# Minibinder substitutions against a Nocardia DivIVA domain-containing protein

The target is a DivIVA domain-containing protein from Nocardia, possibly a single domain of it.

Target sequence: MFVNRFTSAAQQSDGQPLSPRTVPLLEPAQLFQAISGRFTSALPLVGWARELGDLHAELLRFQFDRVPRRGFDCEQVRALIDRVVTEIDAWAARNIPRTKNARKHTHSLGEVISHIAKTYAEAWWTVLHSADVELRHQAWFHLGEAREGYSEMVNEIRARHLQLPLGTSGIPSGRIR

Starting minibinder: SSRKRFFVFVYADFADVLLEELEKSPDDSEDYYEIVEILKDFVSDFTYYIYRFDDDDFKDVIEELEDIIKRIR

Predicted complex (target, then binder):
């Protein structure tokens, strides 16, 4: 696959794994493939990433459709997104190591993956519907920034320099909705 | 890290999706030609980016891009 060749060229670094311990997180390329339904794994994150990709694409279509579909509204789709984020965060609380005194990330894993799925859908919209080259470049750049943020987060978690917040899994924080 | 060309990974992912859809499409279909035009725009956008930033770090990636262009010609 072409993306694997780009990944290899860009990852030609020191050759040392930073964290040899198994932390069950997707690599950035695998996350993109999961969001788009092009990746298969027993890891539950794959299924949840796929769901978030589908839901954000659906939400984006509502924003650009001039005639809303009957029986669908944005509130219902947002509620489903919140449910998937909550499921991811509950899983992360049980399966991603937490390191005493490590810095806490400002966002939960579910929030990070949901943001990437949203940005992925937005970038695809510009590819499919925009003739403006600069708009497409901006969308790719923003998605690339999100990818690098995720890559750094994963590396820091594996290095035990960063831990994830509990998110909504232990405390109902999205409780007005 | 000194790696600043992170949008390239996004571009590679999108190209792979389009190539997979192209492989599914009969080469005499409207979908095939539409996908080819989108891929040509992608190749043009990526080439424009590389020249604009004068970045040699991804020469192997550029070589792979040229191979893709040959396939859709």
């Amino acid at each position: 696959m072409f993306v694997n060749r780009f990944t290899s060229a860009a990852q030609q670094s020191d050759g040392q794994p930073l964290s040899p311990r198994t932390v069950p997180l997707l690599e950035p390329a695998q996350l993109f493939q999961a969001i788009s339904g092009r990746f298969t794994s027993a890891l539950p994150l794959v299924g949840w990433a796929r769901e978030l990709g589908d839901l954000h694409a659906e939400l984006l279509r509502f924003q650009f459709d001039r005639v809303p579909r009957r029986g669908f509204d944005c509130e219902q789709v947002r509620a489903l997104i919140d449910r998937v984020v909550t499921e991811i965060d509950a899983w992360a609380a049980r399966n991603i190591p937490r390191t005493k005194n490590a810095r806490k990330h400002t966002h939960s894993l579910g929030e990070v993956i949901s943001h990437i799925a949203k940005t992925y859908a937005e970038a695809w919209w510009t590819v499919l519907h925009s003739a403006d080259v600069e708009l497409r470049h901006q969308a790719w750049f923003h998605l690339g920034e999100a990818r690098e943020g995720y890559s750094e987060m994963v590396n820091e978690i594996r290095a035990r320099h960063l831990q994830l917040p509990l998110g909504t899994s232990g405390i109902p924080s999205g409780r007005i909705r | 890290s000194s790696r600043k060309r992170f949008f390239v990974f996004v571009y590679a992912d999108f190209a792979d999706v389009l190539l997979e859809e192209l492989e599914k499409s009969p080469d005499d279909s409207e979908d095939y030609y539409e996908i080819v035009e989108i891929l040509k725009d992608f190749v043009s956008d990526f080439t424009y980016y590389i020249y604009r930033f004068d970045d040699d770090d991804f020469k192997d990636v550029i070589e792979e891009l040229e191979d893709i262009i040959k396939r859709i010609r």

All structures here are modeled, so every effect on binding is a prediction, not a measurement.

## 1. R3W/V61A/E64K

R3W/V61A/E64K scores far below the starting design, which remains the parent. Binder Arg3 has no stable contact, but in helix 3, Val61 rests on target Phe6 and Glu64 pairs with target Arg5. Shrinking the valine and reversing the charge plausibly weaken that patch, though no reliable complex emerges.

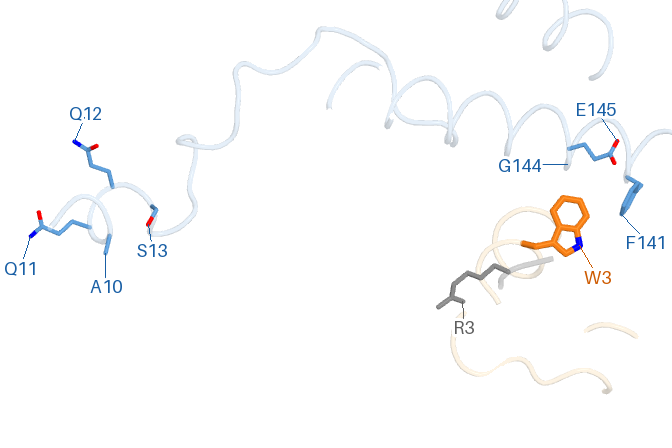
R3W near target Phe141, Gly144 and Glu145, with old side chains gray, new ones orange and target residues blue. Only one of the repeated predictions is pictured each time, with dashes for its possible hydrogen bonds; the description keeps to bonds found in a majority of the models.

## 2. L19Q

L19Q ranks worse and is dropped. Binder Leu19, in helix 1, makes no lasting contact with the target, yet glutamine leaves the binding mode uncertain. The contacts do not explain this.

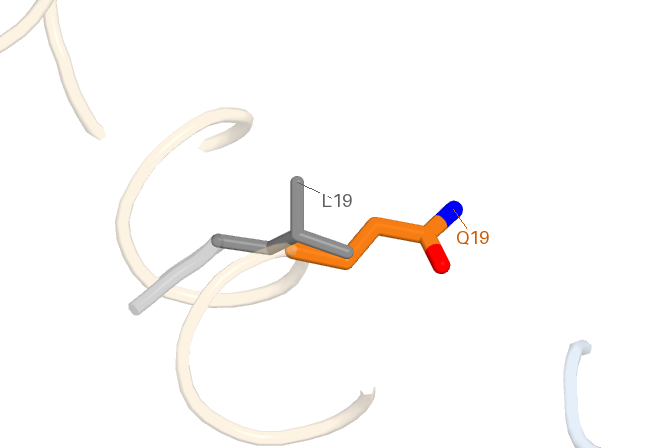
L19Q, with no target residue near enough to draw.

## 3. R3L/D13S/F42M/I68Y

R3L/D13S/F42M/I68Y is predicted to be neutral, so the parent stays. Binder Ser13 gives up aspartate's salt bridge to target Arg38 and hydrogen bond to Tyr120. Met42 keeps target Val127 but loses Trp140, while Tyr68 still meets target Phe2. Leu3 adds packing against target Gly144 and Glu148, so gains may offset losses.

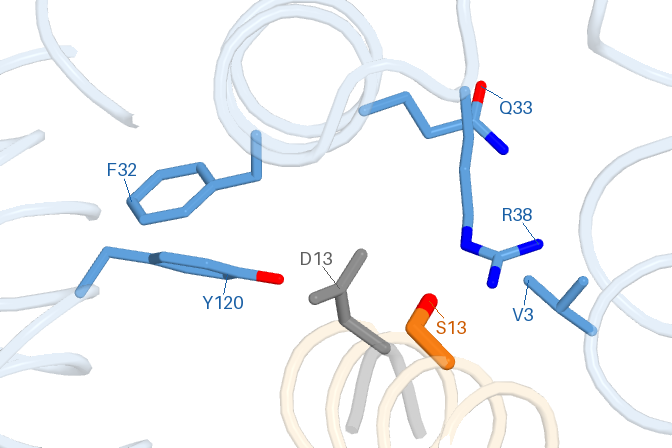
D13S beside target Phe32, Arg38 and Tyr120.

## 4. F6N

With F6N alone, predicted binding is much stronger, and this design becomes the parent. In binder helix 1, Phe6 lies against target Gly144, Glu145 and Glu148, a highly polar setting for an aromatic ring. Asparagine packs against target Arg147 and Glu148 and hydrogen-bonds to the arginine. A small, neutral amide probably suits this charged surface better.

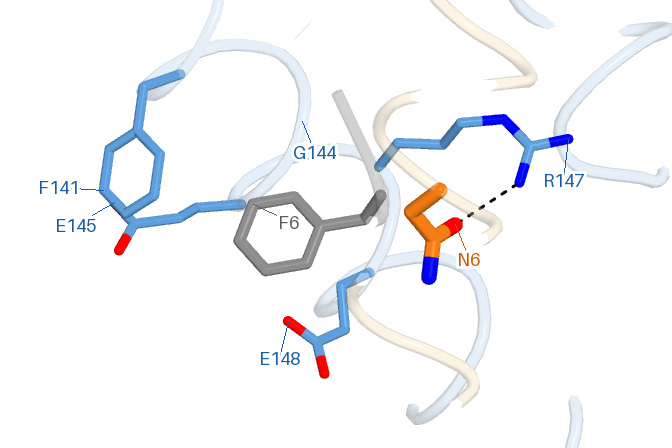
F6N among target Gly144, Glu145, Arg147 and Glu148.

## 5. F7L/F9G/Y11F

F7L/F9G/Y11F scores above the parent and replaces it. In helix 1, Leu7 only grazes target Trp140 and Gly144, where phenylalanine packed. Gly9 loses the old ring's contacts with target Phe6 and Thr7, while Phe11 stays on Trp140. Less bulk may let the helix seat better, as binder Asp13 gains packing against target Tyr120, but no substitution can be credited separately.

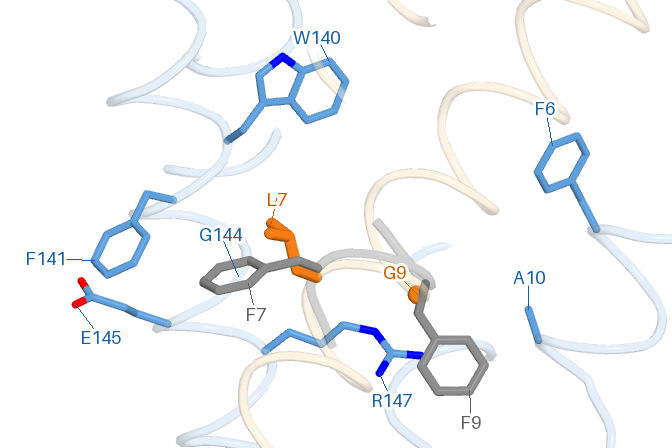
F9G and F7L near target Phe6, Trp140, Phe141 and Arg147.

## 6. L65A/D67E

L65A/D67E, both in helix 3, is predicted to be beneficial and is carried forward. Ala65 surrenders leucine's contact with target Phe6, and position 67 stays off the interface. Binder Phe42 picks up target Val127, hinting at a small readjustment, but the reason for the gain is unclear.

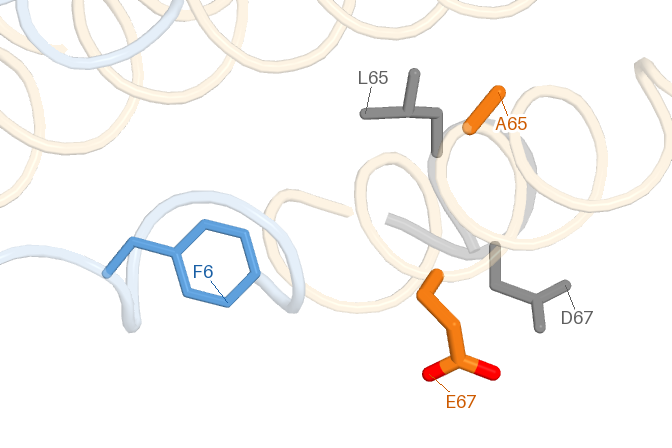
L65A and D67E, shown with target Phe6.

## 7. R3Y/D13L/A15G/E64L

R3Y/D13L/A15G/E64L ranks far worse and is not kept. The binder shifts position. Tyr3 spreads across target Phe141, Gly144 and Glu145 but forfeits arginine's salt bridge to Glu148. Leu13 retains target Phe32 while losing the polar links to Arg38 and Tyr120. Leu64 only brushes target Arg5, and Gly15 may destabilize helix 1. Design 3 tolerated changes at both 3 and 13, so the lost charges need not be the whole explanation.

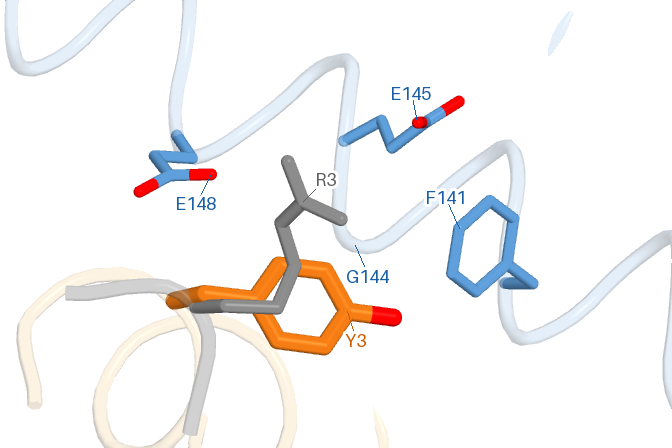
R3Y against target Phe141, Gly144, Glu145 and Glu148.

## 8. L7K/F42E/D45E

L7K/F42E/D45E is predicted to be severely damaging, and the parent stands. In its helix 2, Phe42 covers target Val127 and Trp140, while Asp45 engages Arg136 and His137. The variant has no dependable placement. Charge on that hydrophobic patch is a likely cost, although Lys7 near target Trp140 and the longer Glu45 could contribute.

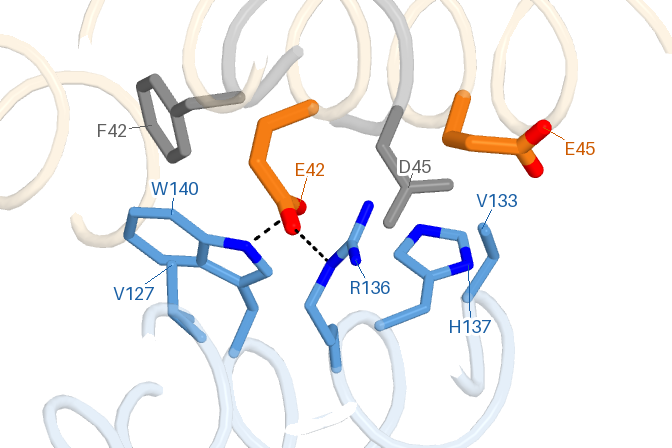
D45E and F42E facing target Val127, Arg136, His137 and Trp140.

## 9. G9Q/D16L/L18F/F42M

Predicted binding is much weaker with G9Q/D16L/L18F/F42M, which is set aside. In the parent, Gly9 and Asp16 just reach target Arg147 and Arg38, respectively, Leu18 packs against Trp124, and Phe42 against Val127 and Trp140. Larger residues at 9 and 18 might crowd helix 1, but without a credible complex the cause stays open.

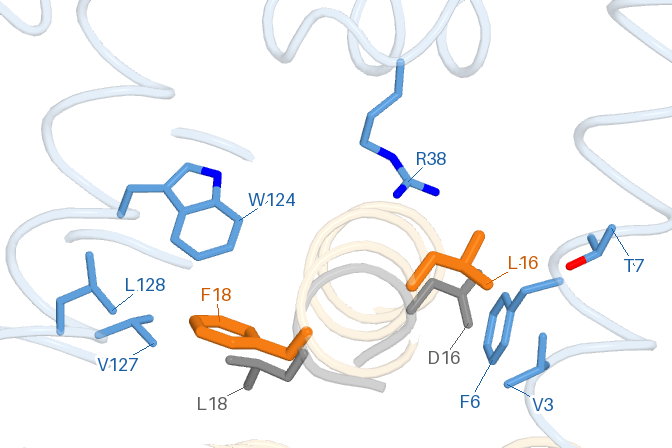
L18F and D16L near target Val3, Arg38, Trp124 and Val127.

## 10. S2D/R52F/E64N

S2D/R52F/E64N scores well below the parent and is discarded. Binder Ser2 hydrogen-bonds to target Glu148; aspartate instead brings negative charge close to both Glu148 and Glu152. In helix 2, Phe52 loses arginine's salt bridge to target Glu134 and hydrogen bond to His137. Position 64 has no steady partner either way, so poorer charge matching is the likeliest explanation.

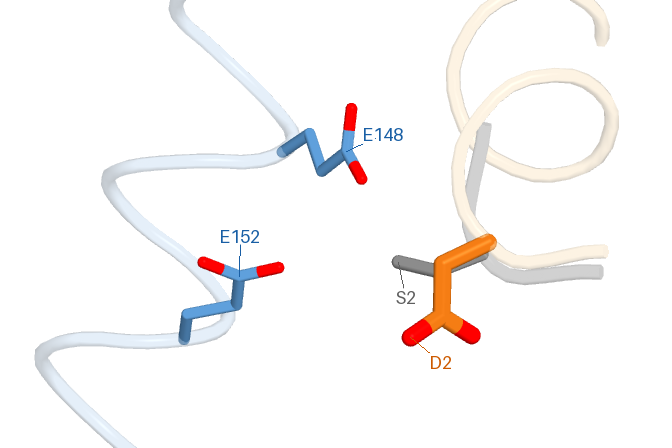
S2D next to target Glu148 and Glu152.

## 11. K4V/A15I/V17R/I69L

K4V/A15I/V17R/I69L is predicted to be advantageous and becomes the parent. Binder Ile15 reaches target Phe2, which alanine did not, and neighboring Asp16 gains a hydrogen bond to the Phe2 backbone. Arg17 keeps valine's contacts with target Arg38 and Trp124 and adds Ser36, despite the like charge of Arg38. Positions 4 and 69 remain out of contact. A better grip on the target's N-terminus may underlie the gain.

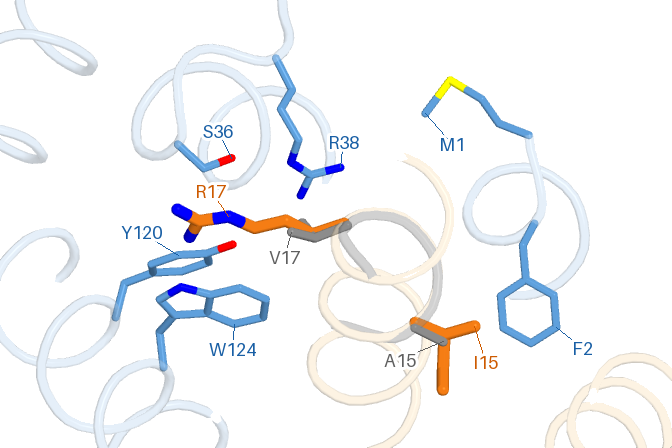
V17R and A15I near target Phe2, Ser36, Arg38 and Trp124.

## 12. N6E/V10Y/D13L/L18N

N6E/V10Y/D13L/L18N ranks far below the parent and is rejected, with no convincing binding mode. All these positions lie on the contact face of helix 1. Glu6 would put an acid beside target Glu148, and Tyr10 may not fit where valine meets target Phe32 and Leu143. Leu13 cannot make aspartate's polar bonds, and Asn18 offers target Trp124 less hydrophobic surface. Any of these could matter.

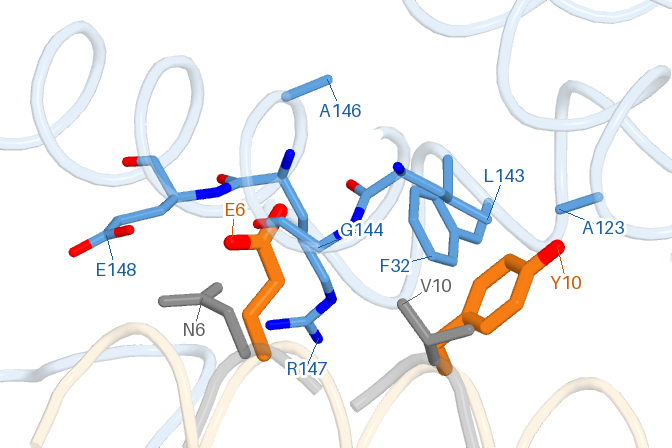
V10Y and N6E overlaid on the parent's pose, near target Phe32, Leu143, Arg147 and Glu148.

## 13. D16E/F42A/S44N/R71S

Predicted binding is weaker for D16E/F42A/S44N/R71S, so the parent is retained. Binder Glu16 pairs with target Arg38 but abandons aspartate's hydrogen bonds to the backbone of Phe2 and Val3. Ala42 keeps target Trp140 but loses Val127, and positions 44 and 71 have no stable contacts. The new salt bridge apparently does not repay the losses.

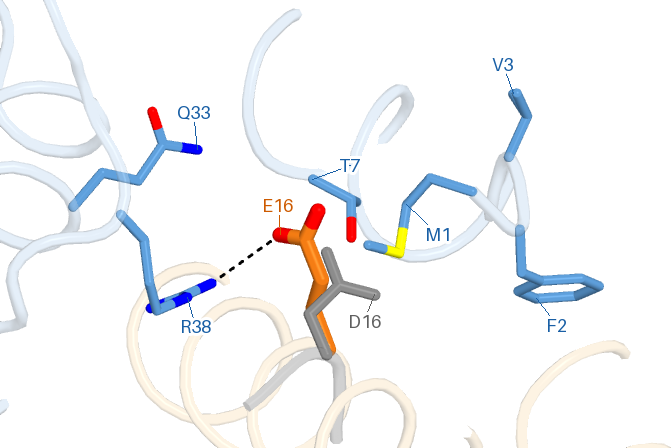
D16E with target Phe2, Val3 and Arg38.

## 14. F14K/D16N

F14K/D16N is predicted to be strongly deleterious and is not adopted; the binder finds no well-defined position. The parent's Phe14 sits among target Tyr120, Ala123, Trp124, Val127 and Leu143, where burying a lysine should be costly. Asn16 also removes the charge that faces the backbone of target Phe2 and Val3, so the effects cannot be separated.

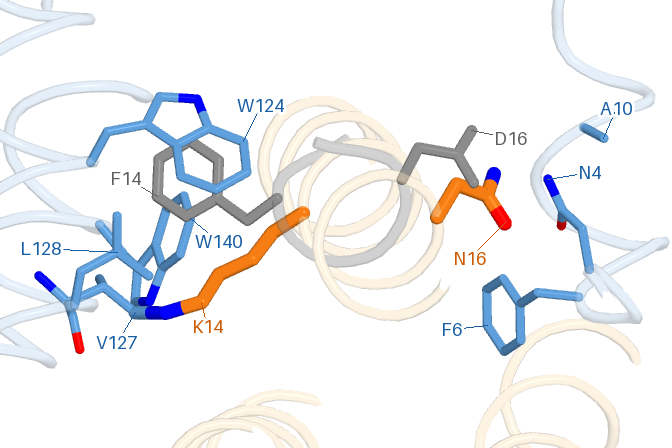
F14K and D16N, shown with target Phe6, Trp124, Val127 and Trp140.

## 15. D16L/R17Y/F46L

D16L/R17Y/F46L scores far below the parent, which is kept. Binder Leu16 trades its backbone hydrogen bonds for packing against target Phe6, and Leu46 leaves target Trp140. Tyr17 keeps arginine's neighbors without the repulsion from target Arg38, yet that does not rescue the design. The salt bridge from binder Arg3 to target Glu148 also disappears, suggesting a wider disturbance.

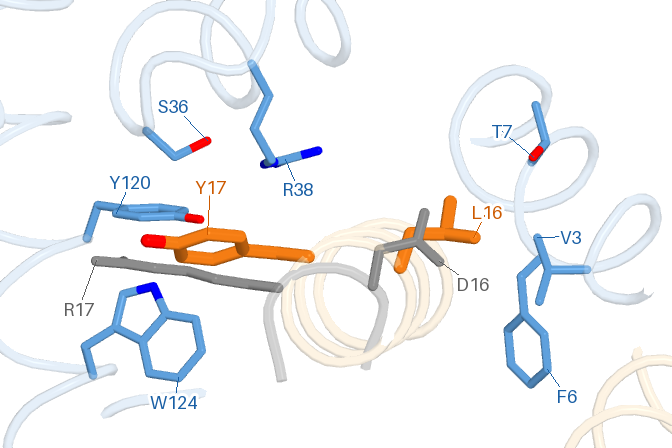
R17Y and D16L near target Val3, Phe6, Arg38 and Trp124.

## What this target wants from a binder

The best overall is design 11, which ranks far above the start and has a confidently predicted interface. It carries K4V/F6N/F7L/F9G/Y11F/A15I/V17R/L65A/D67E/I69L.

Final minibinder: SSRVRNLVGVFADFIDRLLEELEKSPDDSEDYYEIVEILKDFVSDFTYYIYRFDDDDFKDVIEEAEEILKRIR

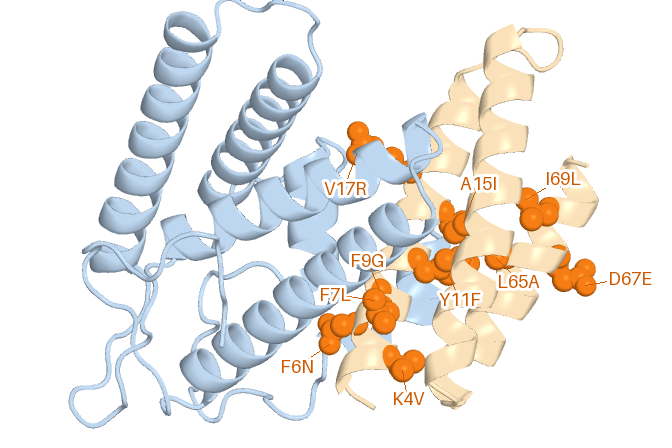
The final complex, with the target pale blue, the binder pale orange and side chains that differ from the start as orange spheres.

The predictions favor a binder whose helix 1 follows the target's changing chemistry. Against the charged patch around target Arg147 and Glu148, they prefer neutral, polar Asn6, the only gain traced to a single substitution, supported by Ser2 and Arg3. Further along they favor hydrophobic residues: Val10 against target Phe32 and Leu143, Phe14 and Leu18 against Trp124, and Ile15 against Phe2. Short, acidic Asp16 suits the target's N-terminal backbone, and every design replacing it ranks worse, though always with other changes. Binder Asp13 pairs well with target Arg38 but appears replaceable.

In helix 2, the models favor aromatic Phe42 and Phe46 over target Trp140, with Asp45 engaging Arg136 and His137. Helix 3 adds Val61, Glu64 and Ile68 around target Phe2, Arg5 and Phe6.

With the caveat that most evidence comes from combined substitutions, the predictions argue against acids near target Glu148, charge at binder positions 14 and 42, and extra bulk at 10. They also favor keeping binder Leu19, even though it has no steady contact with the target.